A protein surface that mixes nonpolar side chains with charged ones poses an awkward problem: a binder has to cover the greasy parts without leaving a nearby charge cut off from both water and a partner. The mostly helical site on this target, a DUF86 domain-containing protein from Micrococcales, was such a surface.

Target sequence: MPALLADIARFAASARRVTARGHARFVDPDDDEQRRIARSLVVDLSSAADRLPASFRDARPEIDWSGIRAVRNYVAHDYDGTDMEVLWRVVAVEFPRIADALSA

The starting binder was a nanobody (VHH) of 115 residues: QVQLQESGGGLVQAGGSLRLSCAVSGITASNYNMYWYRQAPGKQRELVAIIERDGTTTYADSAKGRFTISRDNTKNTVYLQMDNLKPEDTAVYYCNAARFILDYWGQGTQVTVSS

Every structure and every effect on binding described here was computed, and none was measured. Residues are numbered sequentially along each chain, with no antibody numbering scheme.

At the start, the binder's CDR3 loop lay against a largely nonpolar patch that included target G67, I68, A70 and V71, while CDR1 and CDR2 met target R89, E94 and R97. Each trial was made on the best design so far, called the reference, and compared with it.

Trial 1 made the edit R99L in CDR3, where the arginine had formed a salt bridge with target D64. With this edit, predicted affinity fell steeply. The variant could not be placed on the target with confidence. The salt bridge may have mattered in this early design, or leucine may have been a poor neighbour for the target's acidic groups.

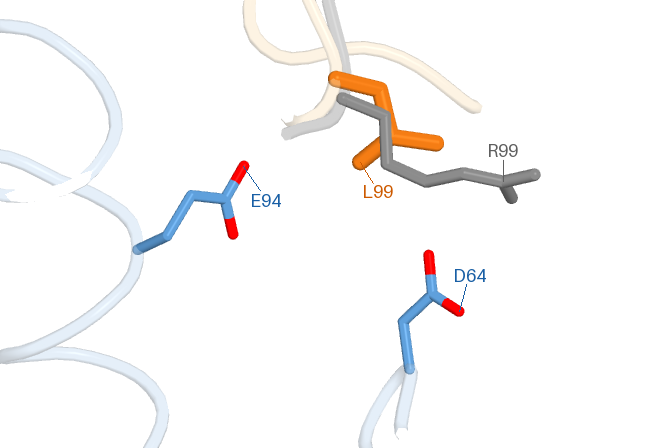
R99L beside target D64 and E94, with the old side chain in gray, the new one in orange and target residues in blue. Each close-up shows one of several predicted models, with close polar atoms joined by dashes; the description keeps to bonds found in a majority of the models.

Trial 2 combined Y35W in CDR1 with A98L in CDR3. Both original residues had rested against target R89. In this variant, the modelled interaction was greatly weakened, and no reliable binding geometry emerged. Both edits added bulk beside the same arginine, so crowding was plausible, but this trial alone could not assign it to either.

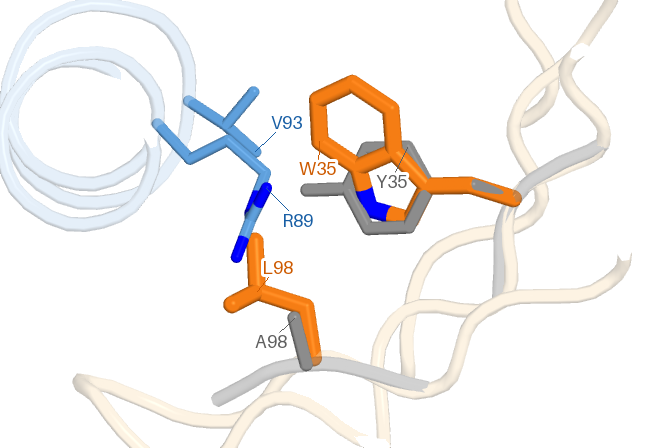
Y35W and A98L near target R89 and V93, with the variant laid onto the earlier design's pose.

Trial 3 paired Y35Q with F100Y. Binder Y35 had touched target R89, while F100 in CDR3 had sat among target D64, G67, I68, V71, E94 and I98, with a backbone hydrogen bond to E94. Carrying both edits, the binder was predicted to bind worse than the reference. Its placement was uncertain. The cost could have come from losing the ring at 35 or from pushing a hydroxyl into a largely nonpolar pocket.

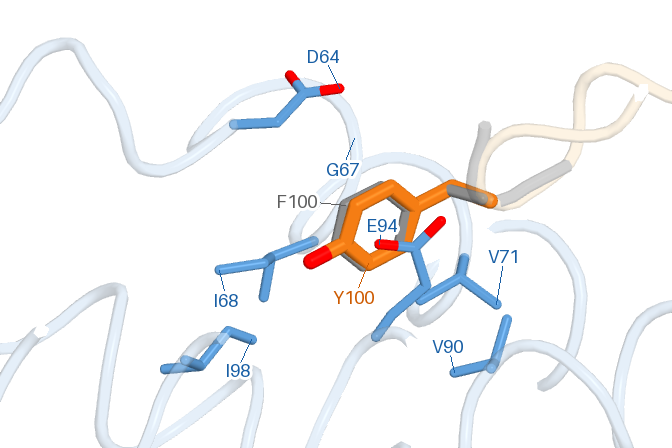
F100Y among target residues including G67, I68, V71, E94 and I98.

Trial 4 made two CDR3 edits, A98Y and I101V. The alanine had lain against target R89, and the isoleucine against target A70, V71 and Y74. Introducing the pair sharply lowered predicted affinity and left no dependable model of the complex. A tyrosine may not have fitted where a methyl group had been, although the two edits were not separated.

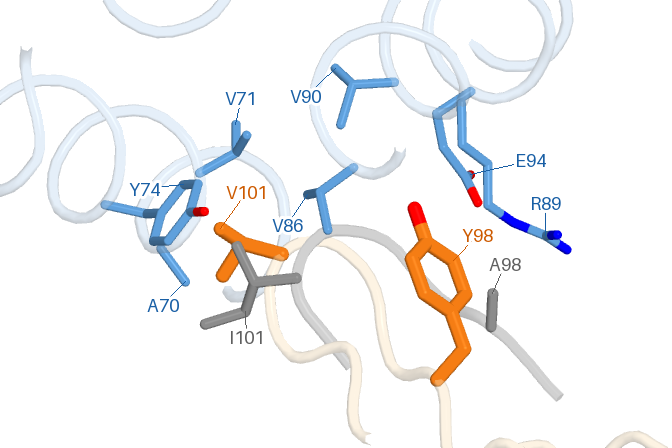
I101V and A98Y with target residues including A70, V71, Y74 and R89.

Trial 5 tested F100M, replacing the ring that had occupied the pocket between target G67, I68, V71 and I98. Through this edit, computed affinity rose, and the variant became the reference. The methionine kept contact with target G67, I68 and E94, along with the backbone hydrogen bond to E94. It touched less of the target than phenylalanine had, so the gain may have reflected an easier fit for a flexible, unbranched chain.

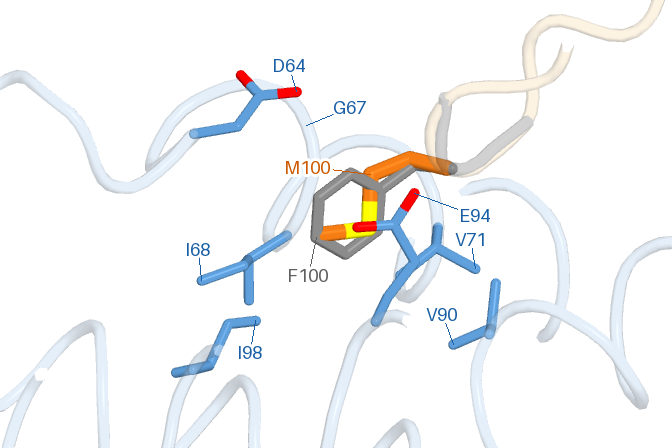
F100M with target residues including D64, G67, I68, V71 and E94.

Trial 6 tried Y35W alone, at the tyrosine lying against target R89. In the Y35W variant, the predicted interaction was roughly preserved, and the reference was unchanged. Tryptophan reached target V93 as well as R89, but binder E52 stopped packing against target R97, perhaps an even exchange. This tolerance pointed to A98L as the likelier problem in trial 2, though position 100 had changed in between.

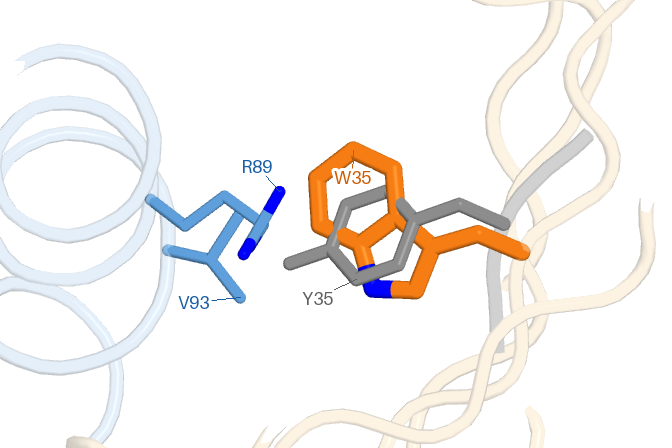
Y35W next to target R89 and V93.

Trial 7 made D103Y in CDR3. The aspartate had formed a salt bridge with target R89 and touched V86, while sitting near the like charge of target D83. Carrying D103Y, the binder was expected to bind far worse than the reference. No trustworthy arrangement of the complex was found. The large ring may have been hard to accommodate, so the result did not establish a need for the charge.

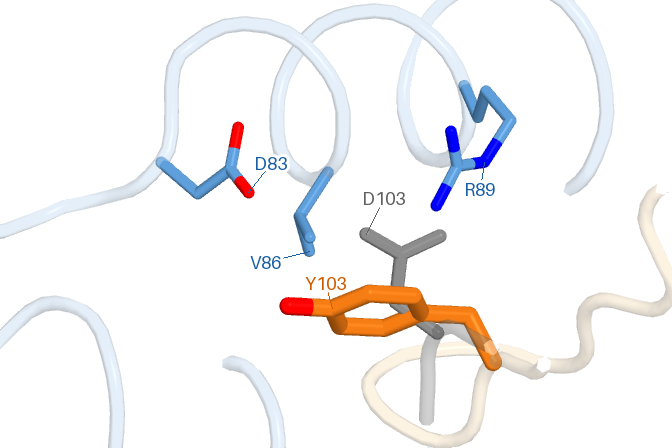
D103Y beside target D83, V86 and R89.

Trial 8 made N33F in CDR1, where the asparagine had been hydrogen-bonded to target E94. Introducing it lowered predicted affinity. The phenylalanine lay against target V93 and E94. Elsewhere, binder R99 gained packing against target D64, and binder D103 lost its packing against target V86. These shifts suggested that the rigid ring had nudged the neighbouring CDR3.

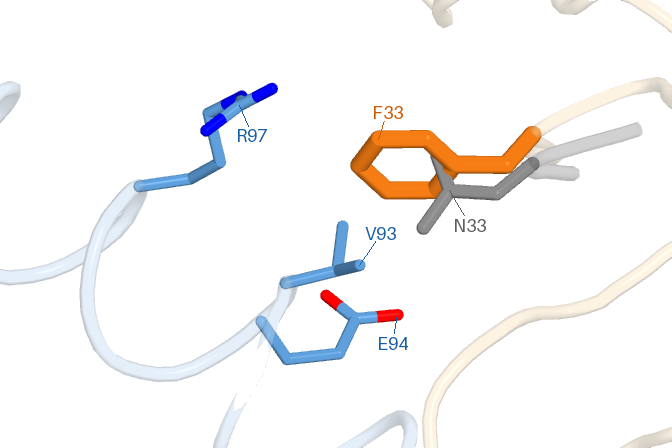
N33F with target V93, E94 and R97.

Trial 9 made A98G, removing a methyl group that had touched target R89. With this edit, modelled affinity rose, and the glycine was carried forward. It only grazed target R89 and E94, so new contacts did not explain the gain. Extra room or backbone freedom may have let the loop settle, which would also fit the poor results of the variants containing leucine or tyrosine here.

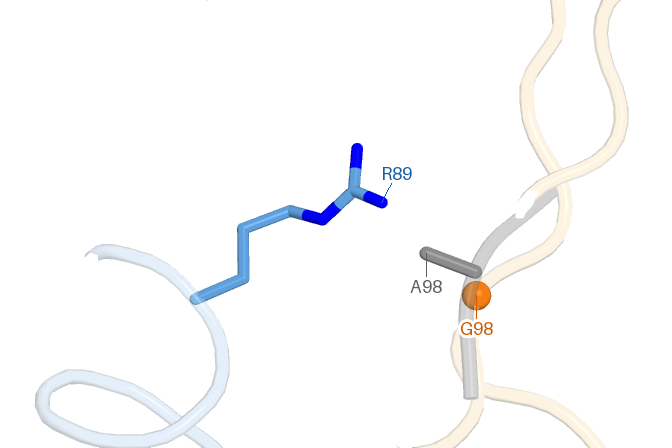
A98G beside target R89.

Trial 10 made I50A in CDR2, at a residue that had only brushed target V93. In the I50A variant, the computed interaction was weakened. Alanine made no consistent contact with the target. Since so little direct contact was lost, the isoleucine may have served mainly to support neighbouring binder side chains.

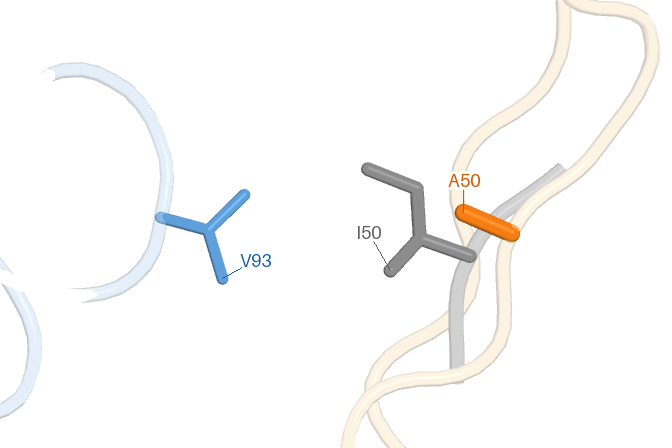
I50A near target V93.

Trial 11 combined E52Q in CDR2 with M100Q. In the reference, the glutamate had leaned on target V93, and the methionine on target G67, I68 and E94. Carrying the two glutamines, the binder was predicted to bind far worse than the reference, and it had no well-defined position on the target. Burying a polar amide in the pocket was one likely cost, and removing a negative charge near target R97 was another.

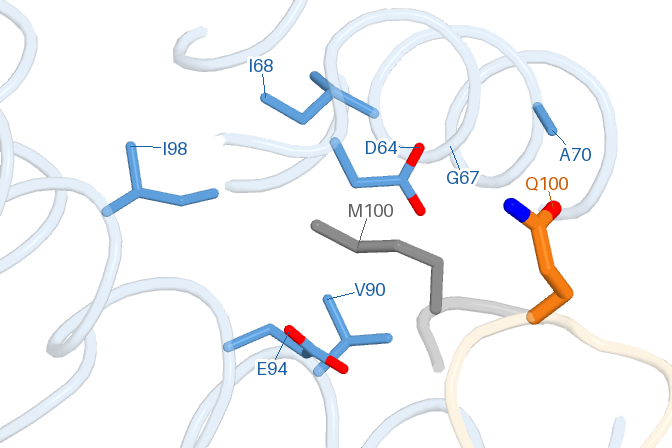
M100Q near target G67, I68, V90 and E94, with the variant laid onto the earlier design's pose.

Trial 12 paired Y35E with M100G, replacing the ring against target R89 and the side chain against target G67, I68 and E94. Introducing these edits greatly lowered predicted affinity. The model was too uncertain for new contacts to be read. Glutamate might in principle have paired with target R89, but any such benefit was presumably outweighed by the emptied pocket, the loss of nonpolar surface at 35, or both.

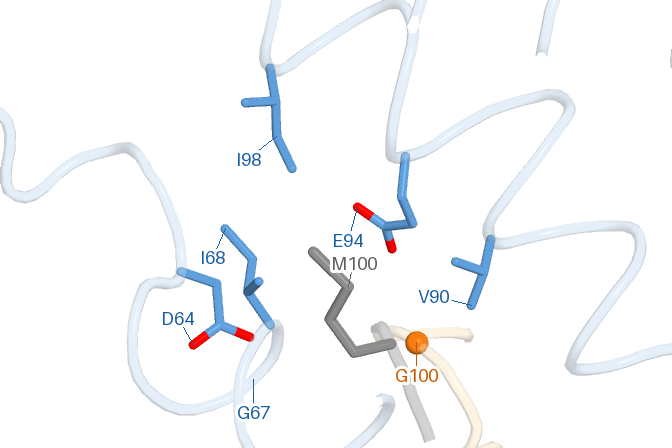
M100G near target D64, G67, I68 and E94, with the variant superimposed on the earlier design's pose.

Trial 13 made R53P and M100L. Binder R53, in CDR2, had formed a salt bridge with target E94 while lying near the like charge of target R97, and M100 had occupied the pocket at target G67 and I68. With these edits, computed affinity fell. Proline rested on target R97, and leucine touched target D64, G67, I68, V90 and E94, but binder Y37 lost a hydrogen bond to target R89. Either the missing polar contacts or leucine's branched shape could have been responsible.

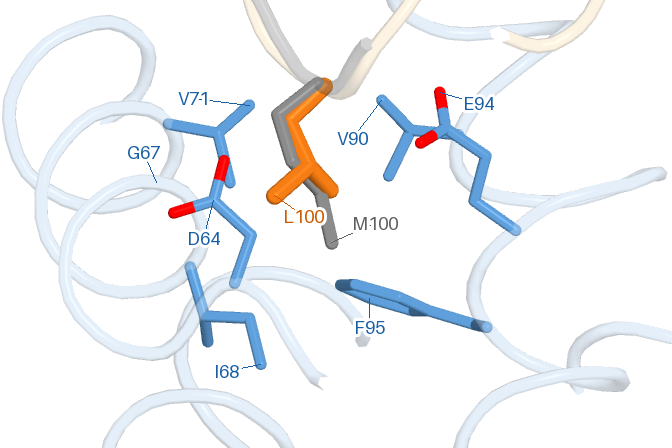
M100L among target residues including D64, G67, I68, V90 and E94.

Trial 14 combined Y35L and I101V, at the residues touching target R89 and the target's A70, V71 and Y74 patch, respectively. In this variant, the predicted interaction was strengthened, and both edits entered the reference. The smaller side chains kept the same partners. In the binder's framework, Y37 traded its hydrogen bond to target R89 for packing against E85, and binder L47 came to rest on target H23 and W88. Trimming may have let the framework approach more closely, though neither edit could be credited alone.

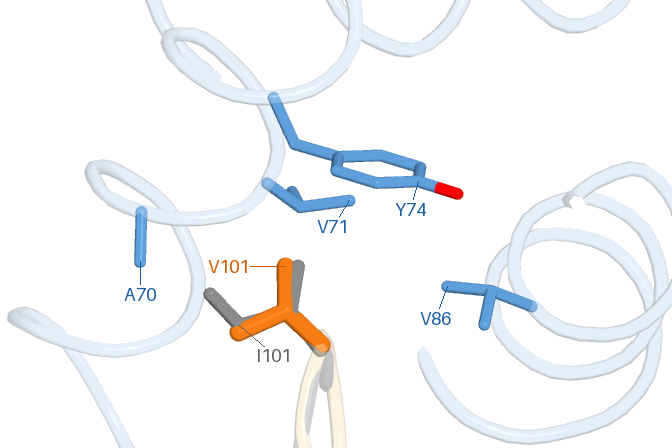
I101V with target A70, V71, Y74 and V86.

Trial 15 tested M100L alone. By then the methionine touched target D64, G67, I68 and E94. Carrying M100L, the binder was predicted to bind worse than the reference. Leucine kept those neighbours and even added a backbone hydrogen bond to target R89, so the contacts did not account for the loss. A branched chain may simply have fitted the pocket less comfortably.

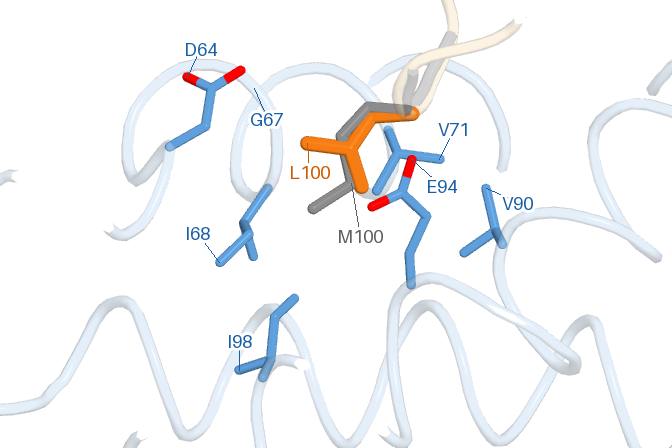
M100L with target residues including G67, I68, V71, E94 and I98.

Trial 16 made N33I, at the asparagine hydrogen-bonded to target E94. Introducing it raised predicted affinity, and the edit was kept. Isoleucine nestled against target R89, V93 and E94. Binder Q44 gained a hydrogen bond to the backbone of target V27, and binder M100 a backbone hydrogen bond to target R89. Meanwhile, binder L35 lost its packing against target R89, and binder R53 moved away from the like charge of target R97. Together with N33F, this suggested that a compact nonpolar group suited the spot better than an amide or an aromatic ring.

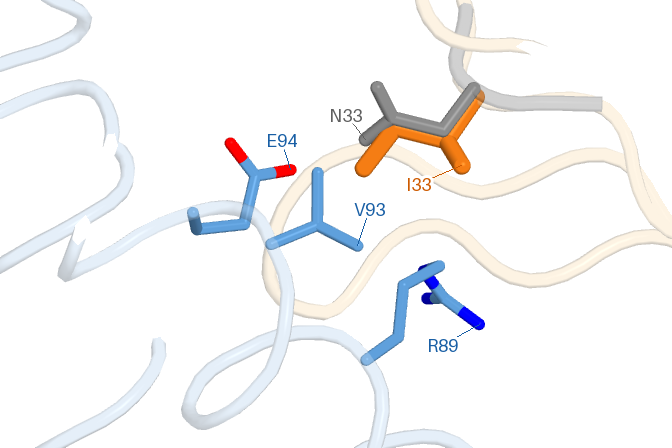
N33I beside target R89, V93 and E94.

Trial 17 made M100G alone, deleting the side chain that had met target D64, G67, I68 and E94. In the M100G variant, the modelled interaction was severely weakened. The backbone hydrogen bonds to target R89 and E94 survived, but the packing did not. Binder R45 and R53 also lost their salt bridges to target E85 and E94, respectively, although binder Q44 gained contact with target V27. The side chain therefore seemed to provide an anchor that backbone bonds could not replace.

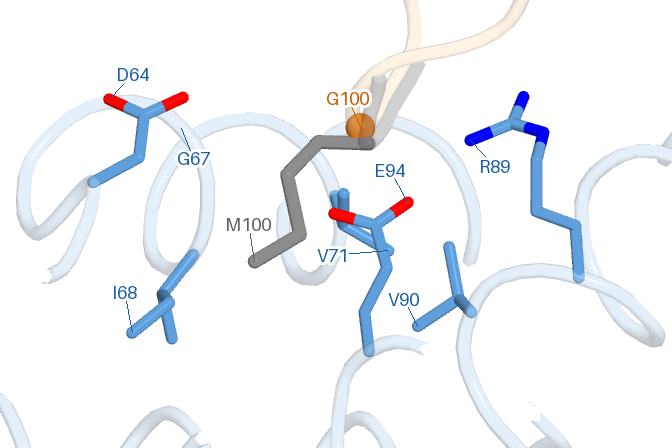
M100G with target residues including D64, G67, I68, R89 and E94.

Trial 18 paired R99S with L102F in CDR3. Binder R99 now made only glancing contact with target D64, R89 and E94, and binder L102 had a backbone hydrogen bond to target R89. Carrying both edits, the binder was expected to bind far worse than the reference. Each new residue made a backbone hydrogen bond to target R89. However, binder M100 shifted from target D64 toward V71 and V90 and lost its own backbone bonds to target R89 and E94, suggesting that the loop had been pulled out of position.

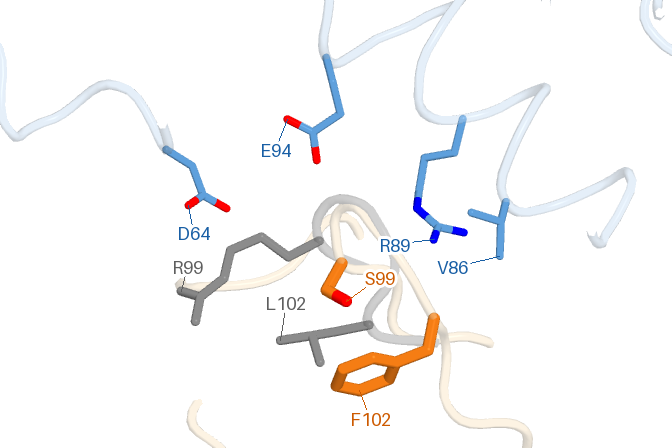
R99S and L102F near target D64, V86, R89 and E94.

Trial 19 paired R99S with D103S. The arginine had only skimmed the target, while the aspartate had touched target V86 and formed a salt bridge with R89, close to the negative charge of target D83. Introducing the two serines raised predicted affinity, and the variant became the reference. Both made only light contact, S99 with target R89 and E94, and S103 with target D83, V86 and R89. Relief of repulsion from target D83 may have helped, as may removing two opposite charges together, but neither edit was isolated. The result also made L102F the likelier source of trouble in trial 18.

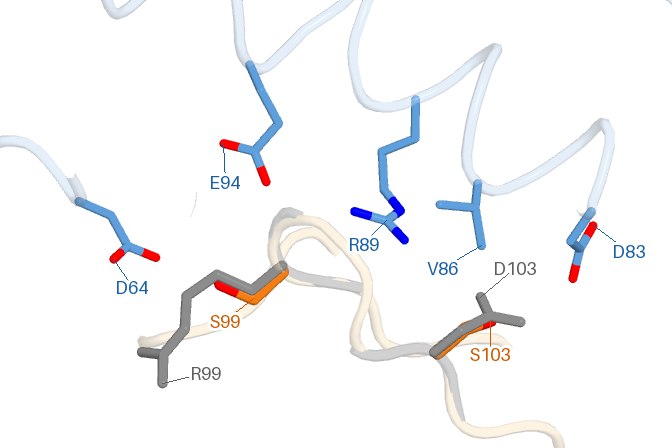
D103S and R99S near target D64, D83, V86, R89 and E94.

The best design overall came from trial 19 and carried N33I, Y35L, A98G, R99S, F100M, I101V and D103S. It was predicted to bind far better than the starting nanobody, with a confidently modelled interface.

Final sequence: QVQLQESGGGLVQAGGSLRLSCAVSGITASNYIMLWYRQAPGKQRELVAIIERDGTTTYADSAKGRFTISRDNTKNTVYLQMDNLKPEDTAVYYCNAGSMVLSYWGQGTQVTVSS

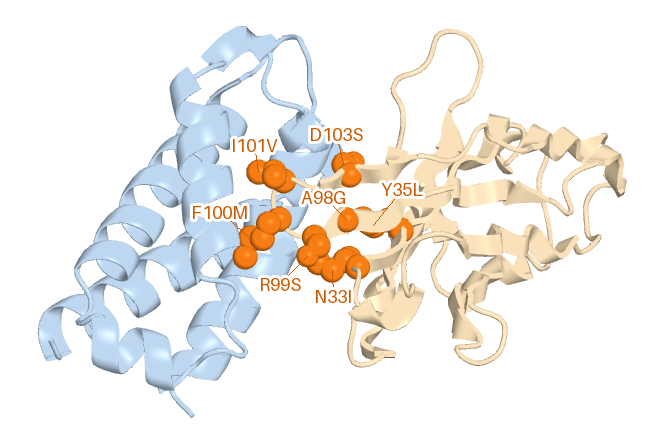
The whole final complex, with the target in pale blue, the binder in pale orange and the side chains that differ from the start as orange spheres.

The predictions favored a binder anchored by nonpolar side chains in CDR3. Methionine was the best residue tried at binder position 100, where it finally lay against target D64, G67, V71 and E94. Beside it, binder V101 covered target A70, V71 and Y74, while backbone hydrogen bonds tied binder M100 to target R89 and E94, and binder L102 to target R89. In CDR1, isoleucine was preferred at 33, against target R89, V93 and E94, and leucine at 35 was favored together with valine at 101. Small residues did best around the anchor: glycine at 98, and serines at 99 and 103 as a pair.

Around this core, the favored design kept salt bridges from binder E52 to target R97 and from binder R53 to target E94. Its framework contributed too, with Y37 and W105 against target E85, L47 against target H23 and W88, and Q44 reaching target V27 and P29, although those binder positions were never edited.

The predictions argued against glycine or leucine at binder position 100, phenylalanine at 33, alanine at 50, leucine at 99 and tyrosine at 103. With less certainty, because the edits came in pairs, they also disfavored polar side chains at 100 and added bulk at 98 or 102. Overall, they favored a flexible nonpolar side chain in the pocket, with neighbours compact enough to leave room around target R89.